Mutating an antibody against a cytochrome c5 family protein

The target is a cytochrome c5 family protein from Verrucomicrobiales, possibly just one domain of it: MKFTFVVCLTLVSCQPEKESEASSTSEEKSSPAHPWDWEPTDSALVKGKQIYLAECAGCHNEGEEGAPALTKSKEWTKRSEQGLTILYDHAINGFNGPDGEMPARGGTPSLTDEEVKIAVRFIVESAK

The starting antibody, with heavy chain (HC) and light chain (LC) each numbered sequentially: VH: EVQLQQSGAELVRPGALVKLSCKASGFTFTSYAMHWVKQRPEQGLELIGWIDPGTGNTIYDPKFQDKASITADTSSNTAYLQLSSLTSEDTAVYYCARNYGISLAYWGQGTTLTVSS VL: DIKMTQSPSSMSASLGESVTITCKASRDVIKDLSWYQQKPWKSPKTLIYYSNKLFDGVPSRFSGSGSGQDYSLTISSLESDDTATYYCLQTFYTPYTFGSGTKLELK

Modelled complex:
């Protein structure tokens, strides 16, 4: 059985409703309840988190529309170590995989290559 | 056991065309990017470009856009670098390298290309 | 293109000393920076990836640090086998660009 990575072009393009739960608090770290709750200290990753929450989380937090869930931490770690060059390329240009389609730039054409890359980097680091 | 075996040294004349090869083993060829790197005598390393063998997508440094053509044959797990209109400036050692994460790792042994009249 | 300014271009040091080689990017490369060792007539060998991660099989006397635009490679307790040229590479911006290299010689 395969998950279908389908972005509904007419309803939701894997863009999350901006949750106001995104926090920039840098208090003493405890284990976050979910990877998307993690508070990075690196400024590029903080920006990457902001982009992820705004543009990617709707599909990737829990694997909606067939997208690989952010909670699959071992899967994301393996993907990054074996093919981060490829992950960046697929996120920037889109990818048709066996489980469905990942739209270019998460369906937001105004994102720069660099913005896409730091969002991908947030995904990879949050999964650790 | 990741291995990249490059083709042998080439001695060619100016204006010729050459195709260098890099045969991969020990990993899934279509899952990793293959890069080509040039090193002229007494000079540093220059990235020529890379290919995603799974999609055929290529990226080039603009300096090499009209000089180099990178291809891959997934049936033989081999990446190729074709260099055209050769001049003495193309005399160099050429390396292939697979990615590891976003870095280069697992380098071939290099192929020496000499362009001599 | 991103310019990678590597310093020094050459250096000499004694066995057992510690040396630091620096690499400055013209823009923030977000730790997409790696370090390579190359001996004459040999392929480069990967030392450090993601700014500070040690590649498999590399001795722990090699270490990397840095973020943003400023990165360094430190070699502690120099051994004769460390005579080589060292390069940094940024892989955040296309095209990828190498530093110009640092030739390390032992006195």
């Amino acid at each position: 059985m395969k998950f279908t990575f389908v972005v509904c072009l007419t309803l939701v393009s894997c863009q999350p409703e901006k949750e106001s739960e995104a926090s920039s608090t840098s208090e003493e770290k405890s284990s976050p309840a979910h990877p998307w709750d993690w508070e990075p200290t690196d400024s590029a990753l903080v920006k990457g988190k902001q982009i992820y929450l705004a543009e990617c989380a709707g599909c990737h937090n829990e694997g909606e529309e067939g997208a690989p869930a952010l909670t699959k931490s071992k899967e994301w770690t393996k993907r990054s170590e074996q093919g981060l060059t490829i992950l960046y390329d697929h996120a920037i240009n889109g990818f048709n995989g066996p489980d469905g389609e990942m739209p270019a730039r998460g369906g937001t054409p105004s994102l720069t290559d660099e913005e896409v890359k730091i969002a991908v980097r947030f995904i990879v680091e949050s999964a650790k | 056991e990741v291995q990249l075996q490059q083709s042998g040294a080439e001695l060619v004349r100016p204006g010729a065309l050459v195709k260098l090869s890099c045969k991969a083993s020990g990993f899934t060829f279509t899952s990793y990017a293959m890069h080509w790197v040039k090193q002229r005598p007494e000079q540093g390393l220059e990235l020529i470009g890379w290919i995603d063998p799974g999609t055929g997508n290529t990226i080039y440094d603009p300096k090499f856009q009209d000089k180099a053509s990178i291809t891959a044959d997934t049936s033989s797990n081999t990446a190729y670098l074709q260099l055209s209109s050769l001049t003495s400036e193309d005399t160099a050692v050429y390396y292939c390298a697979r990615n590891y994460g976003i870095s280069l790792a697992y380098w071939g042994q290099g192929t020496t290309l000499t362009v001599s009249s | 293109d991103i310019k990678m300014t590597q310093s020094p271009s050459s250096m000499s040091a004694s066995l057992g000393e510690s040396v630091t080689i620096t690499c400055k990017a013209s823009r923030d490369v977000i730790k997409d920076l790696s370090w390579y060792q190359q001996k004459p007539w040999k392929s480069p060998k990967t030392l450090i990836y993601y700014s500070n991660k040690l590649f498999d099989g590399v001795p722990s006397r090699f270490s990397g640090s840095g973020s943003g635009q400023d990165y360094s490679l430190t070699i502690s307790s120099l051994e004769s086998d460390d005579t080589a040229t060292y390069y940094c590479l940024q892989t955040f911006y296309t095209p990828y660009t190498f530093g110009s290299g640092t030739k390390l010689e032992l006195k």

All structures and binding effects here come from computation, not experiment.

What do HC D52Y, LC Y50Q and LC F92L do together? D52 rests on target I86 near the like-charged D89, Y50 hydrogen-bonds to target R121, and F92 packs against target E114, K117 and I118. Prediction: this mutant is much less likely to bind, by the model. No reliable pose emerges, and the blame can't be divided among the three.

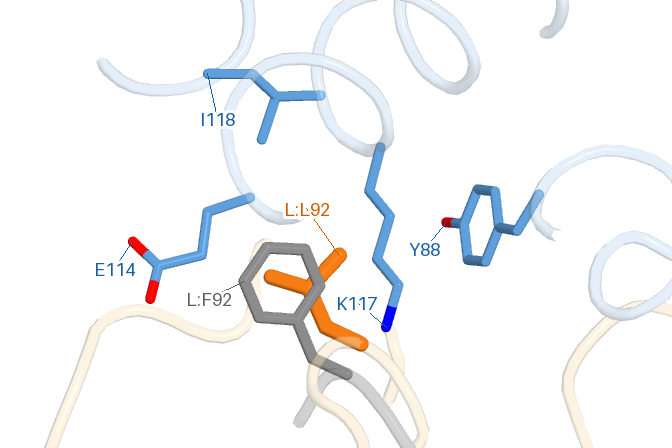
LC F92L near target Y88, E114, K117 and I118, with the old side chain gray, the new one orange and the target blue. Each close-up shows one of several predicted models, with close polar atoms joined by dashes; only those that persist from model to model count as bonds in the text.

How about HC Y32L, LC F92Y and LC Y96S? Y32 leans on target Q82, F92 covers the target's I118 patch, and Y96 grazes target T85. Prediction: binding is far less likely. The model can't place the antibody with confidence, and any of the three altered rings could be responsible.

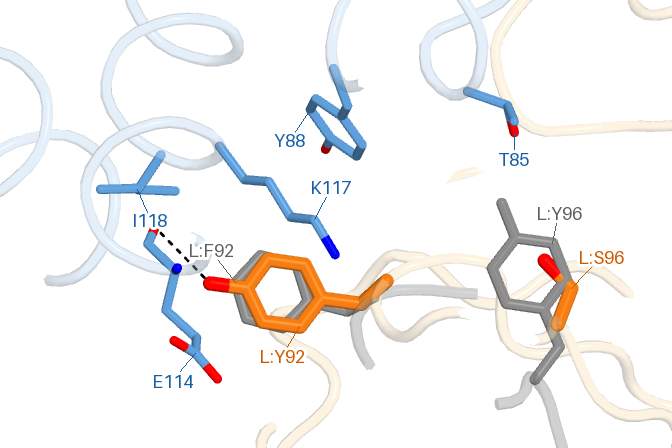
LC F92Y and Y96S with target T85, Y88, E114, K117 and I118.

Can LC F92K alone replace the ring lying against target E114, K117 and I118? Prediction: the model finds it much less likely to bind, with no dependable pose. Lysine might pair with E114, but it also brings positive charge near K117 and probably covers I118 poorly.

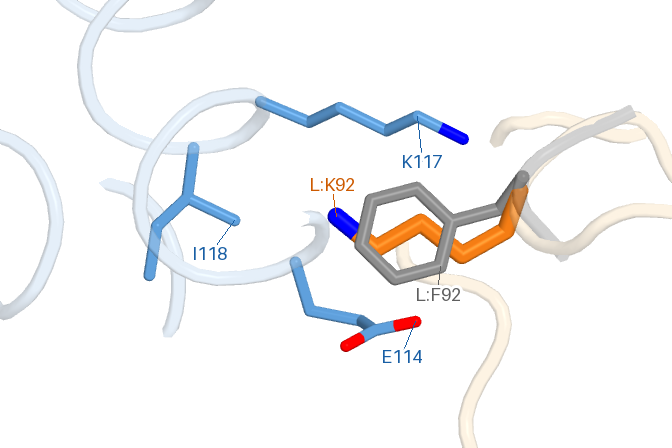
LC F92K, overlaid on the parent's pose, beside target E114, K117 and I118.

What happens with HC Y32R, D52E and G101R? Y32 touches target Q82, D52 sits near target D89, and G101 makes backbone hydrogen bonds with target E81 and T85. Prediction: the chance of binding falls steeply, and the pose is uncertain. Glutamate keeps the like charge near D89 and the arginines may crowd the interface, but no single cause is isolated.

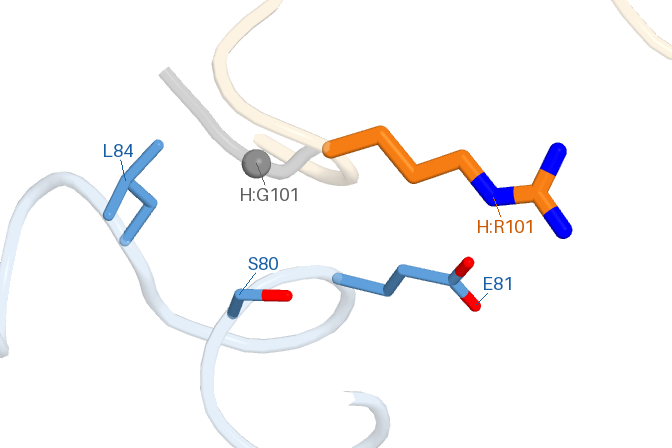
HC G101R, overlaid on the parent's pose, near target S80, E81 and L84.

What about HC G101N, which adds a side chain where glycine meets target E81 and T85 through its backbone? Prediction: the mutant is more likely to bind, by the model, and becomes the parent. N101 keeps the bonds to T85, trades the backbone bond with E81 for one with target L84, and packs against L84. HC A33 loses touch with T85, but the closer fit at L84 seems to outweigh that.

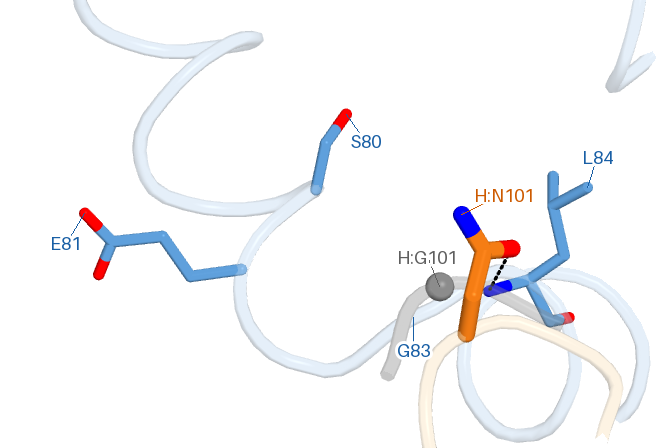
HC G101N alongside target S80, E81, G83 and L84.

How does LC F92P fare, given that F92 both packs on the target and hydrogen-bonds to its K117 through the backbone? Prediction: it is far less likely to bind than the parent, and no clear pose is found. Proline lacks the ring's reach and restricts the backbone, so it plausibly disturbs both roles.

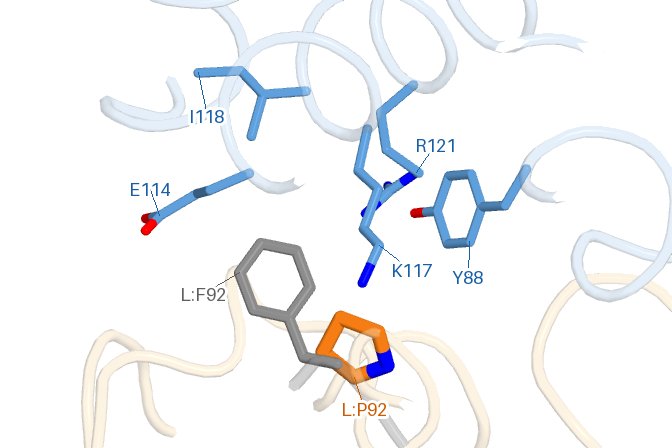
LC F92P with target Y88, E114, K117, I118 and R121.

What do HC N101H, LC Y50W and LC T91W bring? N101 holds target L84 and T85, Y50 lies against target R121, and T91 has no lasting contact. Prediction: the model makes binding less likely. H101 reaches target S80 and E81, W50 adds packing on L84, and W91 brushes T85 and Y88. However, HC N57 and N99 lose their hydrogen bonds to target D89 and Q82, suggesting that the extra bulk shifts the antibody.

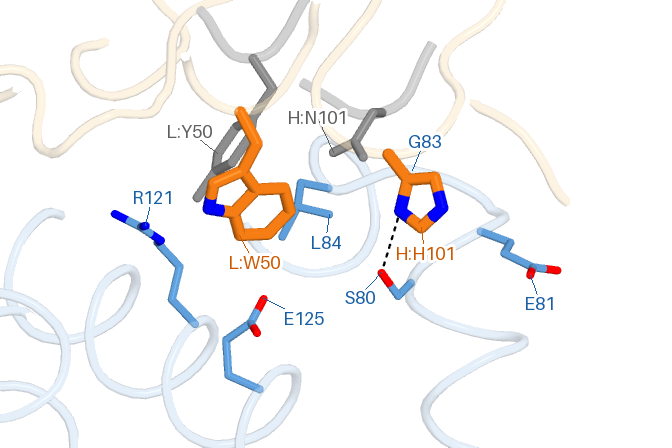
HC N101H and LC Y50W among target S80, E81, L84 and R121.

What if HC S31V and Y32H join LC D32N? S31 and Y32 both touch target Q82, while D32 hydrogen-bonds to target Y88 and forms a salt bridge with R121. Prediction: this combination is much less likely to bind, leaving no trustworthy pose. Neutral asparagine can't make the salt bridge, a reasonable suspect, though the HC mutations may contribute.

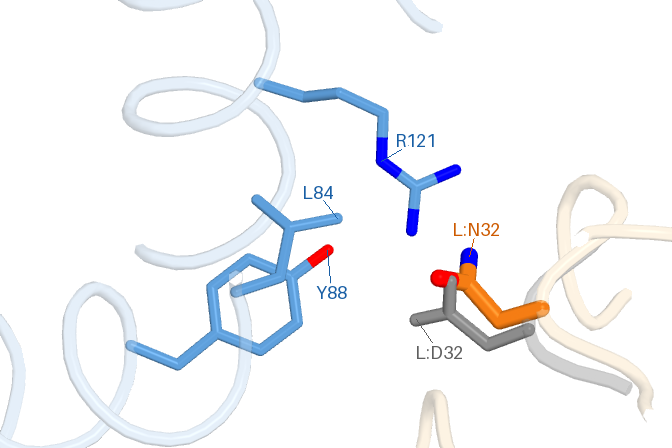
LC D32N, overlaid on the parent's pose, by target L84, Y88 and R121.

How do HC N99H, LC I30E and LC D32M play out? N99 bonds to the backbone of target Q82, I30 packs on target A44 and R121, and D32 pairs with R121. Prediction: binding becomes far less likely, and the model settles on no pose. If the new acid at 30 can stand in for the one lost at 32, this three-way change doesn't show it.

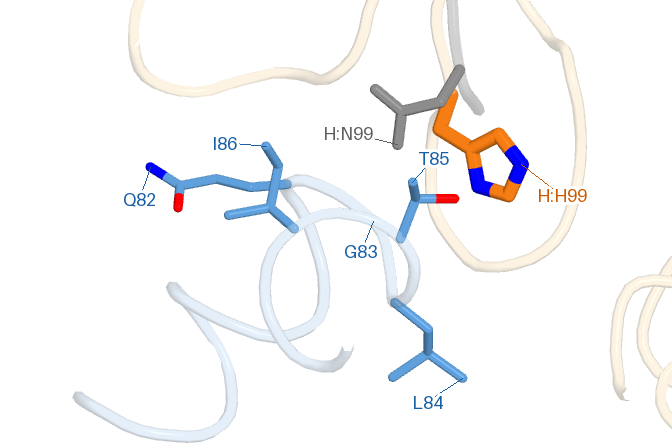
HC N99H next to target Q82, G83, L84, T85 and I86.

Does LC T91S matter, when T91 makes no consistent target contact? Prediction: the mutant is about as likely to bind as the parent, which stays. S91 doesn't engage the target either. Elsewhere, LC Y50 gains packing on target L84 and HC D52 loses a hydrogen bond to target H90.

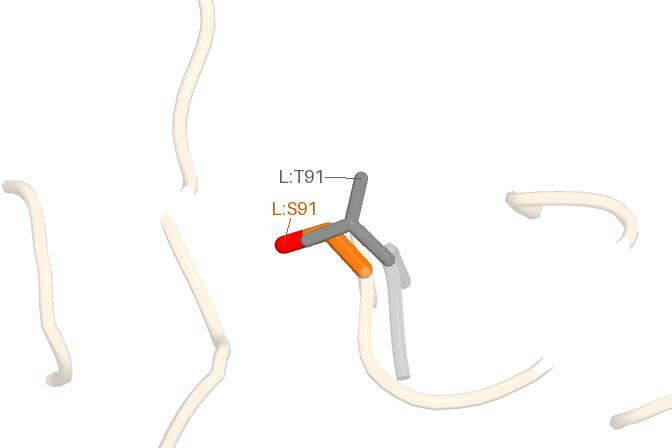
LC T91S, with no target residue close enough to draw.

What comes of HC I102A, at a residue that packs against target L84, T85 and Y88? Prediction: by the model, it is much less likely to bind, and its placement is unresolved. Alanine's lone methyl probably leaves a gap where isoleucine fills a largely hydrophobic surface.

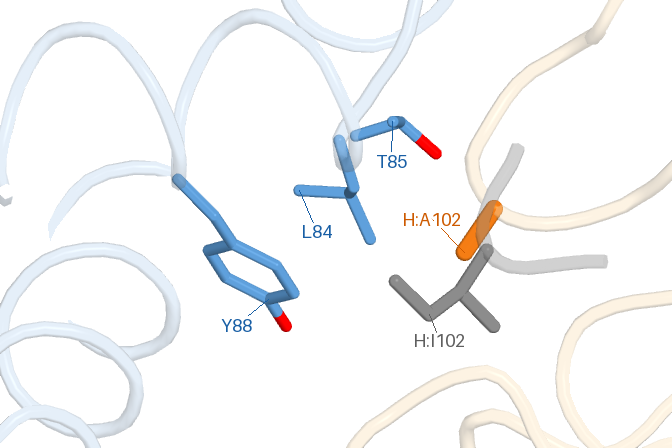
HC I102A facing target L84, T85 and Y88.

What does HC Y32L do by itself, replacing the ring on target Q82? Prediction: the likelihood of binding drops sharply. L32 still touches Q82, and HC A33 and H35 gain contacts at target T85, but HC N57, N99 and N101 lose hydrogen bonds to target D89, Q82 and T85, respectively. The flat ring may help seat the whole heavy chain.

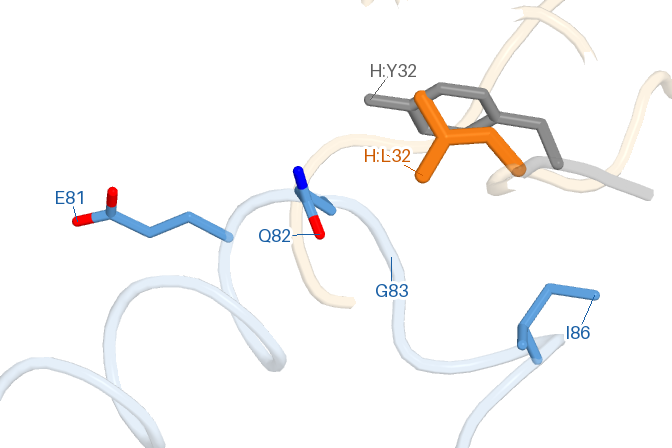
HC Y32L near target E81, Q82, G83 and I86.

How about HC Y32R and N57Y with LC F92Q? Y32 rests on target Q82, N57 hydrogen-bonds to target D89, and F92 covers target I118 and its neighbors. Prediction: the model rates this mutant far less likely to bind and offers no firm pose. Removing both rings fits the earlier single mutants, though the individual effects are unknown.

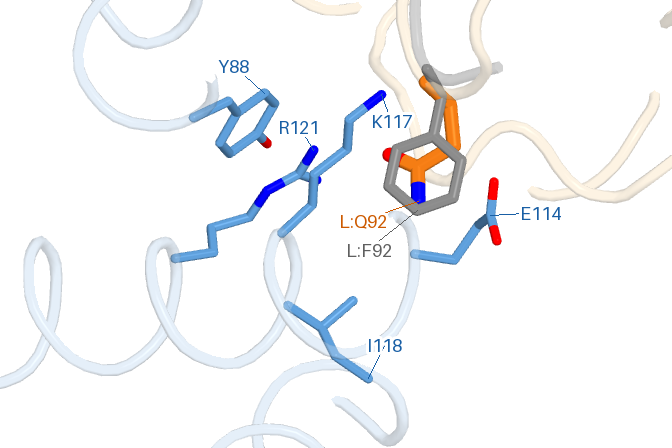
LC F92Q, overlaid on the parent's pose, with target E114, K117, I118 and R121.

What does LC D32E do to the acid that links target Y88 and R121? Prediction: it is more likely to bind, by the model, and is carried forward. E32 keeps the hydrogen bond and salt bridge and now also packs on Y88. The extra methylene probably adds that contact while leaving the charge within reach of R121.

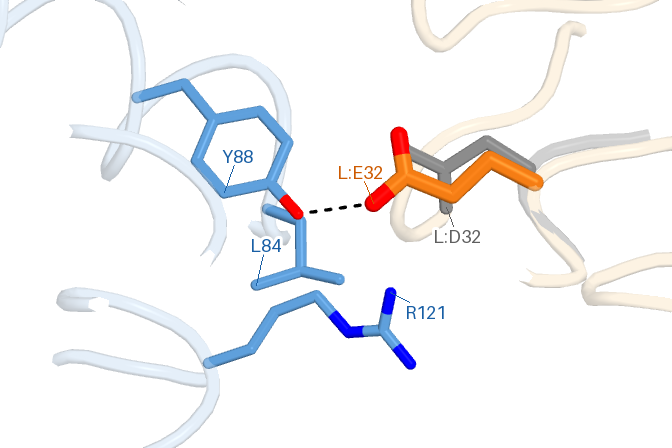
LC D32E with target L84, Y88 and R121.

What about HC S31L and D52N with LC Y50F? S31 touches target Q82, D52 packs on target I86 near the acidic D89, and Y50 packs on and hydrogen-bonds to target R121. Prediction: binding is more likely, and all three mutations pass into the parent. N52 hydrogen-bonds to D89, as HC T55 now does too. L31 keeps the Q82 contacts, and F50 still packs on R121 without the hydrogen bond. Turning repulsion into a hydrogen bond at D89 is an appealing explanation, but D52N is never tested alone.

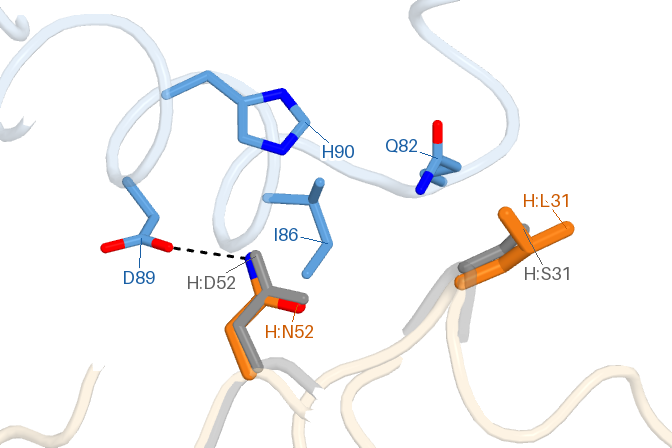
HC D52N and S31L beside target Q82, I86, D89 and H90.

How does HC N99L compare, where asparagine packs on target T85 and bonds to the backbone of Q82? Prediction: this mutant is less likely to bind. L99 packs on target G83 and T85, but its side chain can't hydrogen-bond. HC L31 also lets go of Q82 and HC T55 loses its bond to D89, so the amide may help align neighboring loops.

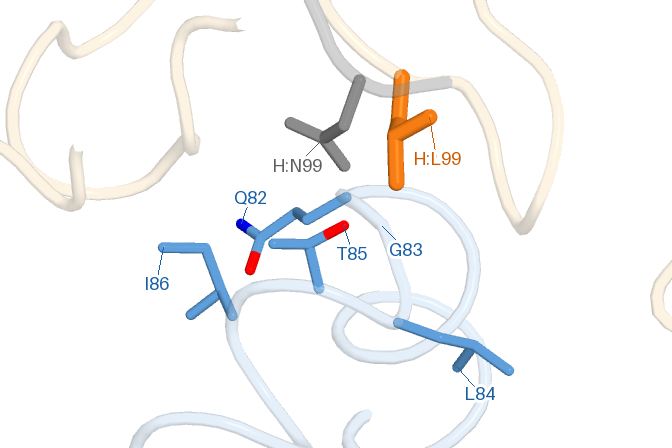
HC N99L against target Q82, G83, L84, T85 and I86.

What happens with HC L31F, Y32F and N57P? L31 and Y32 touch target Q82, while N57 bonds to target D89 and packs on N93. Prediction: the modelled chance of binding is about unchanged, so the parent stays. Both phenylalanines keep the Q82 contacts, P57 retains only N93, and HC T55 gains packing on target F95. Position 32 seems to need its ring more than its hydroxyl, although gains and losses could be cancelling.

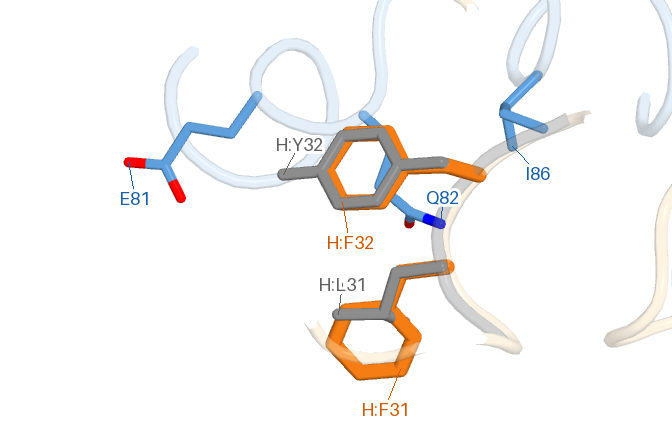
HC L31F and Y32F near target E81, Q82 and I86.

The best design carries HC S31L, D52N and G101N with LC D32E and Y50F. By the model, it is far more likely to bind than the start, and its interface is confidently predicted: VH: EVQLQQSGAELVRPGALVKLSCKASGFTFTLYAMHWVKQRPEQGLELIGWINPGTGNTIYDPKFQDKASITADTSSNTAYLQLSSLTSEDTAVYYCARNYNISLAYWGQGTTLTVSS VL: DIKMTQSPSSMSASLGESVTITCKASRDVIKELSWYQQKPWKSPKTLIYFSNKLFDGVPSRFSGSGSGQDYSLTISSLESDDTATYYCLQTFYTPYTFGSGTKLELK

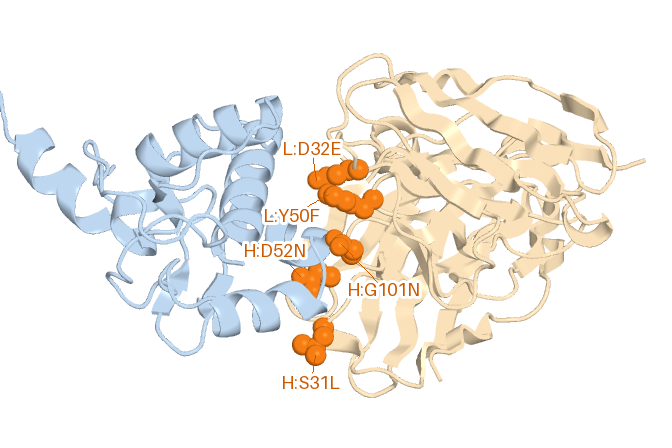
The whole final complex, with the target pale blue, the antibody pale orange and side chains that differ from the start as orange spheres.

So what does this target want? The predictions favor hydrophobic bulk at HC I102, against target L84, T85 and Y88, and phenylalanine at LC 92, against target E114, K117 and I118. They favor an aromatic ring at HC 32 beside target Q82, and asparagines at HC 99 and 101 to bond with the target backbone at Q82 and L84. Between target Y88 and R121, they prefer glutamate to aspartate at LC 32. Around target D89, the best design uses neutral hydrogen-bond donors at HC 52, 55 and 57, though the evidence there comes from combined mutations.

The predictions argue against alanine at HC 102, lysine or proline at LC 92, and leucine at HC 32 or 99. Less certainly, they discourage removing the acid at LC 32 or adding several bulky rings around target L84, where new contacts come with the loss of existing hydrogen bonds.